Scientist: The target is a bacterial sulfite reductase: METAELQDKIFAFVQAAKGKKKLKEKDIINGMSAETGIDKDVVKKAMRGMIDVGRLMYSYGGGASSVEIPSEEYLREKGLIK

The starting antibody Fv, numbered sequentially along each chain, is: VH: QVQLQESGPGLVKPSETLSLTCTVSGFSDSSPIRHWVRQAPGKGLEWLGVILSPRQTDYNTPFTSRLTISVDTSKNQFSLKLSSVTAADTAVYYCARDNDDPITHWGQGTLVTVSS VL: EIVLTQSPDFQSVTPKEKVTITCRASQSIGNALHWYQQKPDQSPKLLIKHASTLESGIPSRFSGSGSGTDFTLTINSLEAEDAATYYCQQTDKLPLTFGQGTKLEIK

Folding the sequences together gives this model.
């Protein structure tokens, strides 16, 4: 499976949890590895690549870190998109 | 087991830029959320900022105009630059990394003195 | 910004006594409060996370309690090696903040 295809699946996995529960990195890594059969280290690298380019983000608050889809407003505020 | 080591000049002149690097060794599967914290002599801990990813930083309010935190993932390093320093910036600087929130791994600290 | 106020600033204590340190947050932070110990010339060391969870390798004489705005670190039967400065920290909201510290000395 190509990295871009895996990343699209990761995005969909995170999007499905939006508004339902907060996902830690481990939740995404374990869930995507179980769903796809892809090695956890490969999933982790793909997921962190998405964070590096701003397609996903770490949310830091409420006593825990989580991985979320950033709002368009947040991305503009931080200078990540126009 | 994760280890962090601060490096950089121990003496910086007023108005110049304080520049430090933290080298991370011994990987962990935990989040790569990285912090800088400082402690002026005889004073308490002051959180400076965090880099959550190469594009995602957050700085403590007093430092938003002077502080830059960056990361070089190819070298397992992250950096601090603090511009326009004064004697008030004299402190021990710690790099730190959290593991499932809160901070669990601290560097040994490096004293930076701002003096003419 | 969430301000954390510790009490007391300083306490001189006798070994074997029970010590209580408090941390009050300027707004509710749920259980997102953590305690650190710092001995002279050392980096801080995590003791208690999420108000009450003891970090691995920390002696059971340390405990934490509270939620919302009022939090307590307790040391049952103080030992000489517990002489240090203790800090609370919140991680509910950026910017992260520390309490001003509580210095414990042995009589």
């Amino acid at each position: 499976m190509e990295t871009a295809e895996l990343q699209d699946k990761i995005f969909a996995f995170v999007q499905a949890a939006k508004g339902k529960k907060k996902l830690k990195e481990k939740d995404i890594i374990n869930g995507m590895s179980a769903e796809t059969g892809i090695d956890k280290d490969v999933v982790k690298k793909a997921m962190r690549g998405m964070i590096d380019v701003g397609r996903l983000m770490y949310s830091y608050g409420g006593g825990a870190s989580s991985v979320e889809i950033p709002s368009e407003e947040y991305l503009r505020e931080k200078g990540l998109i126009k | 087991q994760v280890q962090l080591q601060e490096s950089g000049p121990g003496l910086v002149k007023p108005s110049e830029t304080l520049s430090l690097t933290c080298t991370v060794s011994g990987f962990s599967d935990s989040s790569p959320i990285r912090h800088w914290v400082r402690q002026a002599p005889g004073k308490g801990l002051e959180w400076l900022g965090v880099i959550l990813s190469p594009r995602q930083t957050d700085y403590n309010t007093p430092f938003t105009s002077r502080l830059t935190i960056s990361v070089d993932t190819s070298k397992n390093q992250f950096s601090l630059k603090l511009s326009s320093v004064t004697a008030a910036d004299t402190a021990v600087y710690y790099c730190a990394r959290d593991n499932d929130d809160p901070i669990t791994h601290w560097g040994q600290g490096t004293l930076v003195t701002v003096s003419s | 910004e969430i301000v954390l106020t510790q009490s007391p600033d300083f306490q001189s204590v006798t070994p074997k006594e029970k010590v209580t340190i408090t941390c009050r947050a300027s707004q509710s932070i749920g259980n997102a409060l953590h305690w650190y110990q710092q001995k002279p010339d050392q980096s801080p060391k995590l003791l208690i996370k999420h108000a009450s969870t003891l970090e691995s390798g920390i002696p059971s004489r340390f405990s934490g309690s509270g939620s919302g705005t009022d939090f307590t670190l307790t040391i049952n039967s103080l030992e000489a090696e517990d002489a240090a400065t203790y800090y609370c920290q919140q991680t509910d909201k950026l910017p992260l903040t520390f309490g001003q510290g509580t210095k414990l000395e042995i009589k």

Colleague: Every structure and outcome here is a computer prediction, with no experimental measurement behind it.

Scientist: The first mutant is heavy Pro32→Val, in CDR-H1, where the proline rests against target Arg48 and Tyr58. What happens?

Colleague: The swap is predicted to be tolerated, with no gain, so the starting design remains the current lead. Valine finds no lasting contact, and heavy Gln56 loses its hydrogen bond to target Tyr74. Those contacts seem to contribute little.

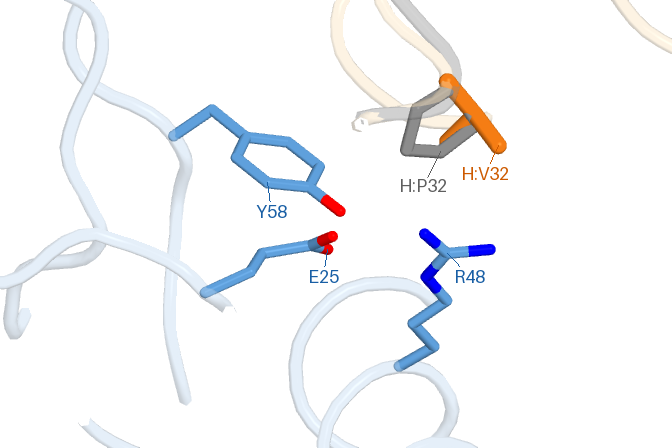
Heavy Pro32→Val, with the old side chain in gray, the new one in orange, and target Glu25, Arg48 and Tyr58 in blue. Dashes in these pictures mark polar contacts in a single prediction; only those that persist from model to model count as bonds in the text.

Scientist: Next door, heavy Ile33 touches target Tyr60. What about Ile33→Phe?

Colleague: The modelled interaction gets stronger, and this mutant becomes the current lead. Phenylalanine reaches target Tyr58 and Ser65 as well as Tyr60, so its broad ring probably fills this aromatic patch better. Elsewhere, heavy Gln56 meets target Tyr58 and heavy Asp100 forms a salt bridge with target Lys24, while hydrogen bonds to target Tyr74 and Gly63 disappear.

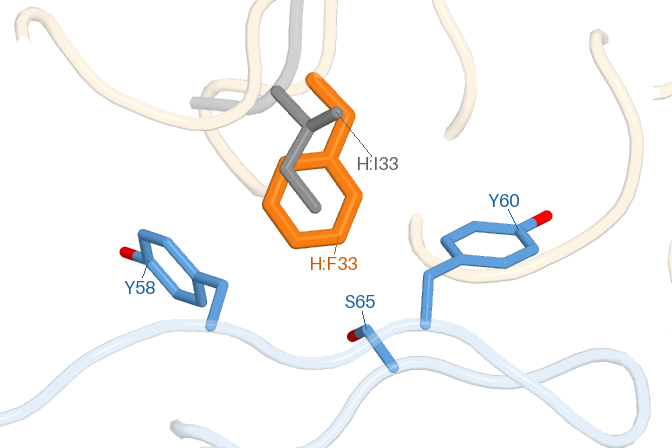
Heavy Ile33→Phe with target Tyr58, Tyr60 and Ser65.

Scientist: Light Thr91, in CDR-L3, shares a backbone hydrogen bond with target Gly63. How does Thr91→His fare?

Colleague: By the model, it is about equally likely to bind, so threonine stays. Histidine keeps that bond, which needs no particular side chain, and leans on target Tyr60. Heavy Ser30 and Asp98 gain hydrogen bonds to target Arg48 and Tyr60, respectively. Why these additions bring no benefit is unclear.

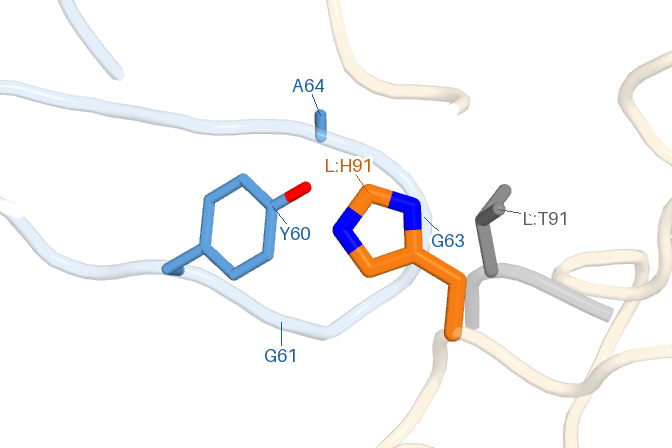
Light Thr91→His with target Tyr60, Gly61, Gly63 and Ala64.

Scientist: In CDR-H1, heavy Ser30 only grazes target Arg48. What does Ser30→Asp do?

Colleague: The modelled interaction is essentially unchanged, and the swap is left behind. Aspartate also just brushes the arginine. The opposite charges form no salt bridge, perhaps because this position is too peripheral.

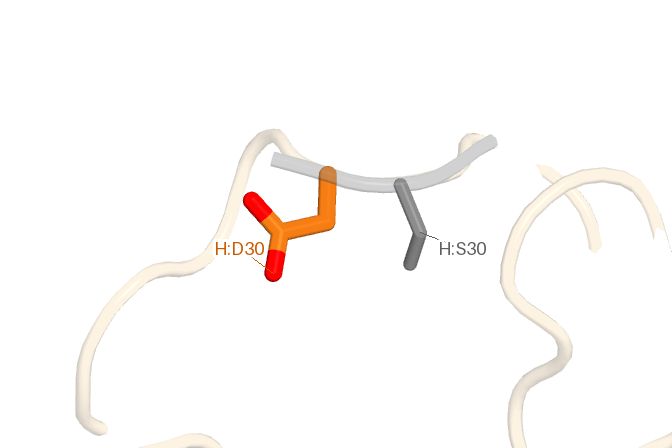
Heavy Ser30→Asp, with no target residue near enough to draw.

Scientist: And heavy Pro32→Leu? In the current lead, that proline lies against target Tyr58.

Colleague: It is predicted to be tolerated, but no better, so proline stays. Leucine contacts target Glu25 instead. Heavy Asp29 gains a backbone hydrogen bond to target Lys44 but also approaches the like-charged target Asp41. Together with the valine result, this suggests a permissive position.

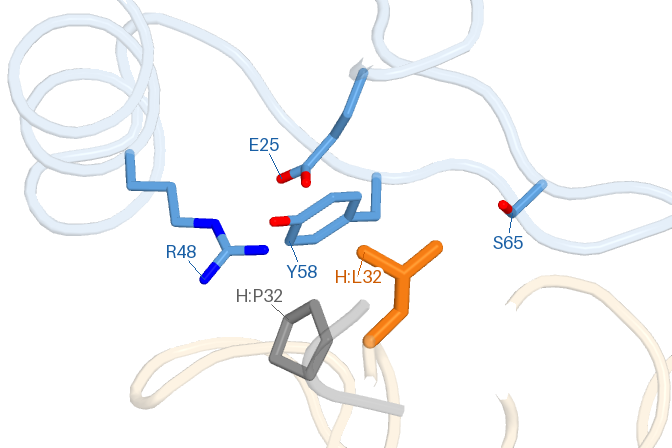
Heavy Pro32→Leu with target Glu25, Arg48, Tyr58 and Ser65.

Scientist: What about heavy Leu52→Val, in CDR-H2, with light Thr91→Phe? The leucine touches target Tyr58, and the threonine has its backbone bond to target Gly63.

Colleague: This mutant is less likely to bind, by the model, and neither swap is kept. Valine still touches target Tyr58. Phenylalanine keeps the bond, presses against target Gly63 and adds a backbone hydrogen bond to target Tyr60. However, heavy Ser53 and Arg55 lose contacts, and heavy Asp100 switches from target Lys24 to Lys26. CDR-H2 may sit less snugly, though neither swap can be blamed alone.

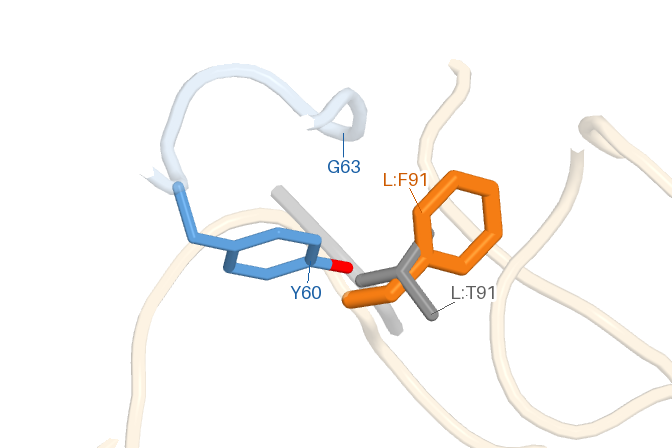
Light Thr91→Phe with target Tyr60 and Gly63.

Scientist: In CDR-H3, heavy Asp100 pairs with target Lys24 and hydrogen-bonds to target Ser65, while heavy Asp101 hardly reaches target Tyr60. What comes of Asp100→Gly with Asp101→Glu?

Colleague: The pair is predicted to be advantageous, and both join the current lead. Glycine gives up the salt bridge and only skims the surface. Glutamate lies along target Tyr60 and hydrogen-bonds to the backbone of target Gly61, Gly63 and Ala64. Heavy Asp98 and light His50 regain hydrogen bonds to target Tyr60 and Gly63, respectively. Glycine may give the longer acid room to reach this turn, but their contributions can't be separated.

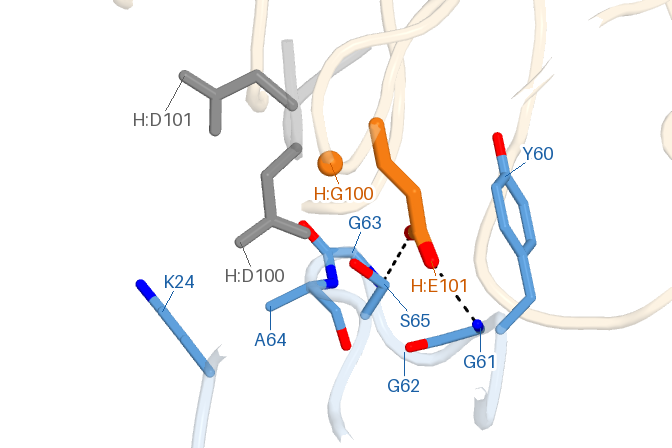
Heavy Asp100→Gly and Asp101→Glu with target Lys24 and Tyr60 through Ser65.

Scientist: Heavy Pro102, in the same loop, has no consistent target contact. Does Pro102→His matter?

Colleague: By the model, it makes binding more likely, and it is carried forward. Histidine itself only grazes target Tyr60. Yet the backbone of heavy Gly100 now hydrogen-bonds to target Ser65, and that of heavy Ser30 to target Arg48, while heavy Glu101 lets go of target Tyr60 and Gly61. The benefit looks indirect: removing proline's rigid ring may let the loop resettle.

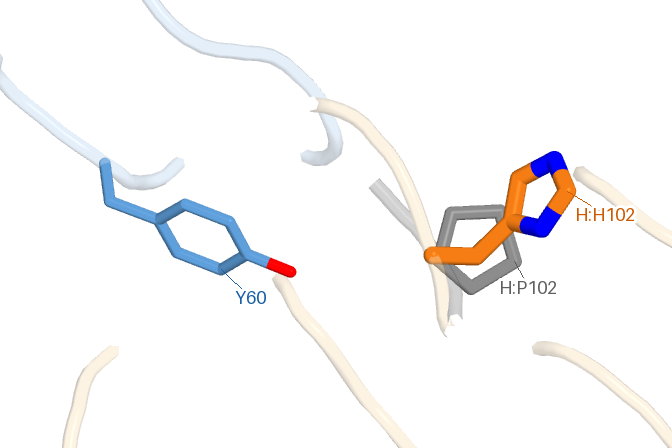
Heavy Pro102→His with target Tyr60.

Scientist: Heavy Ser53, in CDR-H2, sits against target Tyr58. How about Ser53→Val?

Colleague: The modelled interaction gets much weaker, so serine stays. Valine touches target Ile51 and Asp52 besides Tyr58, but its neighbours suffer. Heavy Leu52 leaves target Tyr60, and heavy Arg55 loses both its hydrogen bond to the target Asp52 backbone and its contact with target Val53. The added bulk probably displaces the loop.

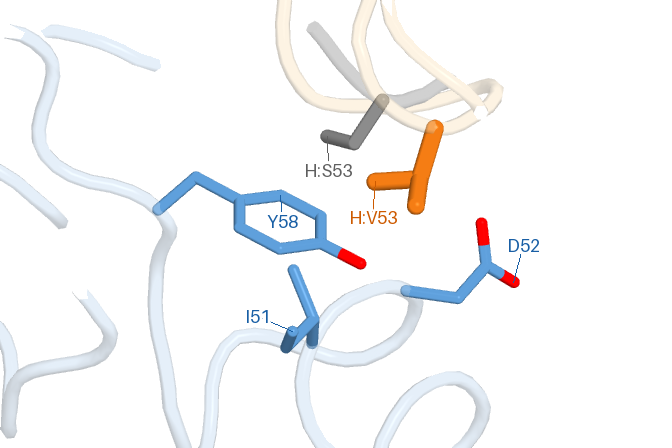
Heavy Ser53→Val with target Ile51, Asp52 and Tyr58.

Scientist: Take heavy Phe33→Ile with light Asp92→Tyr, in CDR-L3. The phenylalanine spans target Tyr58, Tyr60 and Ser65, and the aspartate bonds backbone to backbone with target Gly62.

Colleague: That is predicted to be severely damaging, and the current lead stands. Tyrosine keeps the backbone bond and rests on target Gly62, while isoleucine reaches only target Tyr60. Losing the ring is a plausible cause, given its earlier benefit, although the light swap may contribute.

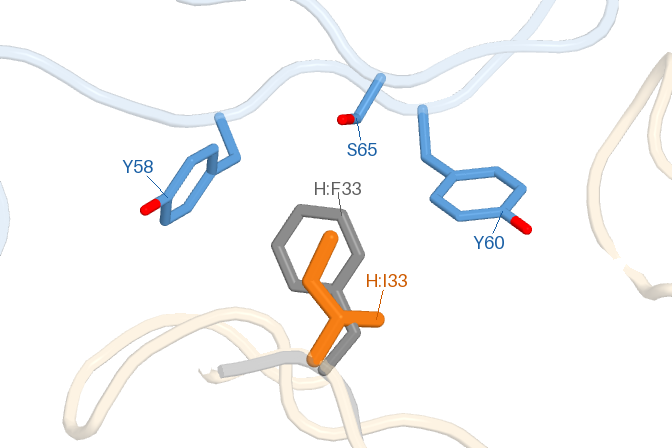
Heavy Phe33→Ile with target Tyr58, Tyr60 and Ser65.

Scientist: What of heavy Gly100→Asp with light Thr91→Val? The old residues use their backbones to hydrogen-bond to target Ser65 and Gly63, respectively.

Colleague: The modelled interaction weakens, so both are dropped. Aspartate still bonds to target Ser65, and valine keeps its bond while adding one from its backbone to target Tyr60. But heavy Leu52 and Asp98 lose their hold on that tyrosine. Either swap might be disturbing the fit around it.

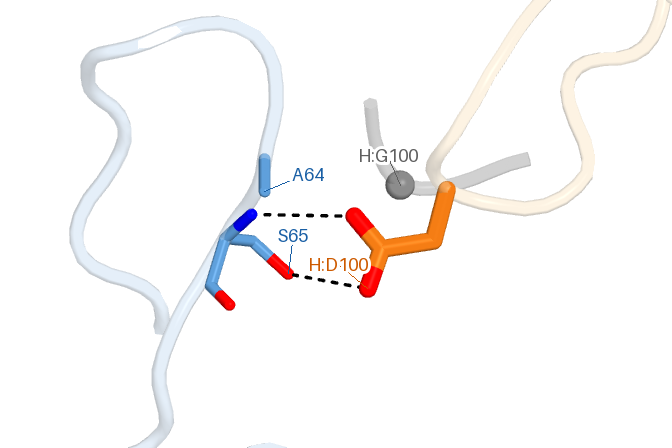
Heavy Gly100→Asp with target Ala64 and Ser65.

Scientist: Heavy Gln56, in CDR-H2, touches target Met57 and Tyr58 and hydrogen-bonds to the latter's backbone. Suppose Gln56→Phe comes with heavy Gly100→Ile, at the glycine holding target Ser65?

Colleague: Binding becomes far less likely, by the model, and neither is adopted. Phenylalanine meets target Gly54, Met57, Tyr74 and Leu80, but its ring cannot replace the amide's hydrogen bond. Isoleucine touches target Glu25 and Ser65, still bonding to that serine but no longer to its backbone. Heavy Leu52, Ser53 and Asp98 also lose packing against the target tyrosines. The new greasy contacts apparently don't repay these losses, whichever swap causes them.

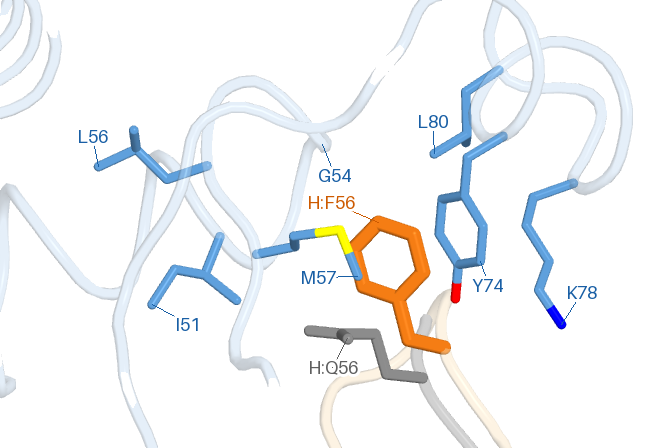
Heavy Gln56→Phe with target residues including Gly54, Met57, Tyr74 and Leu80.

Scientist: Back at heavy Ser53, against target Tyr58, what does Ser53→Leu give?

Colleague: It is predicted to be very damaging, and serine remains. Leucine makes only glancing contact with target Ile51 and Tyr58. As with valine, heavy Leu52 loses target Tyr60 and heavy Arg55 loses target Val53, which again suggests too little room.

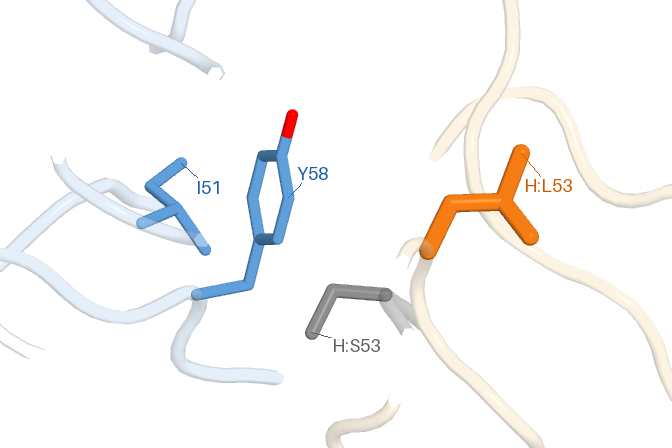
Heavy Ser53→Leu with target Ile51 and Tyr58.

Scientist: And heavy Ser53→Met with heavy Asp98→Val? The serine touches target Tyr58, while the CDR-H3 aspartate touches and hydrogen-bonds to target Tyr60.

Colleague: The modelled interaction is far weaker, so the current lead is unchanged. Methionine reaches target Arg48, Ile51 and Tyr58, but heavy Leu52 and Arg55 lose contacts again. Valine has no stable partner, and its side chain cannot hydrogen-bond. Crowding and the missing bond could both matter.

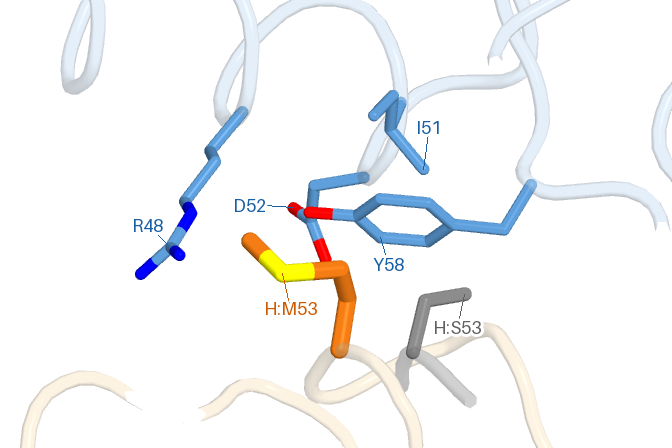
Heavy Ser53→Met with target Arg48, Ile51, Asp52 and Tyr58.

Scientist: Heavy Leu52 contacts target Tyr58 and Tyr60, and light Leu96, in CDR-L3, also contacts that Tyr60. How does heavy Leu52→Ile with light Leu96→Val do?

Colleague: By the model, this mutant is much less likely to bind, and both leucines stay. Isoleucine retains only target Tyr58, and valine scarcely reaches target Tyr60. Though chemically conservative, the swaps together probably loosen the hydrophobic enclosure of that ring.

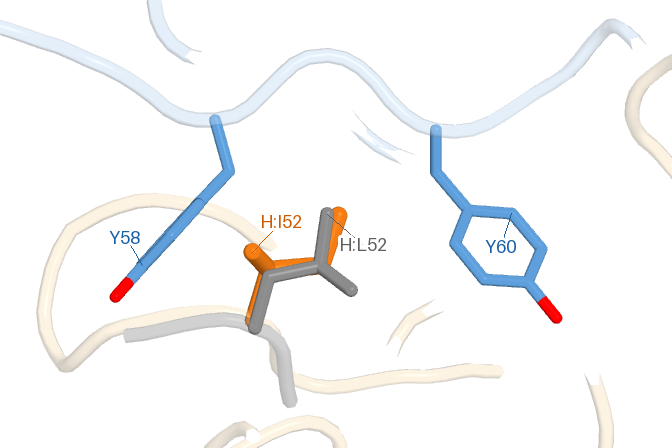
Heavy Leu52→Ile with target Tyr58 and Tyr60.

Scientist: Which design comes out best overall?

Colleague: The one carrying heavy Ile33→Phe, Asp100→Gly, Asp101→Glu and Pro102→His. By the model, it is far more likely to bind than the starting design, and its interface is confidently predicted. Its sequence is: VH: QVQLQESGPGLVKPSETLSLTCTVSGFSDSSPFRHWVRQAPGKGLEWLGVILSPRQTDYNTPFTSRLTISVDTSKNQFSLKLSSVTAADTAVYYCARDNGEHITHWGQGTLVTVSS VL: EIVLTQSPDFQSVTPKEKVTITCRASQSIGNALHWYQQKPDQSPKLLIKHASTLESGIPSRFSGSGSGTDFTLTINSLEAEDAATYYCQQTDKLPLTFGQGTKLEIK

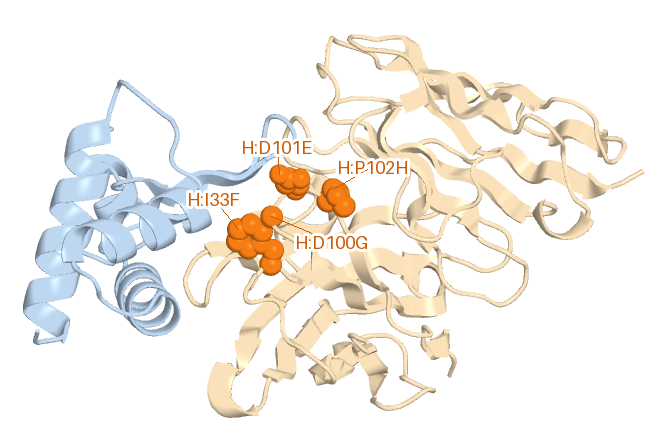
The whole final complex, with the target pale blue, the binder pale orange and the side chains that differ from the start as orange spheres.

Scientist: So what does this target want from a binder?

Colleague: The predictions favor a close fit around target Tyr58 and Tyr60: an aromatic ring at heavy 33, leucines at heavy 52 and light 94 and 96, and a hydrogen-bonding aspartate at heavy 98. Of these, only heavy 33 is supported by a lone swap. In CDR-H2, they favor a small serine at heavy 53, with heavy Arg55 and Gln56 bonding to the target backbone.

Along target Gly62 to Ser65, they favor hydrogen bonds from light His50 and the backbones of light Thr91, light Asp92 and heavy Gly100. That glycine does well alongside heavy Glu101, which ends up paired with target Lys24, and histidine in place of proline at heavy 102.

Heavy 30 and 32 appear forgiving. The predictions argue against larger hydrophobic residues at heavy 53, against loosening the grip on target Tyr60, and against adding nonpolar contacts at the expense of hydrogen bonds to the target backbone.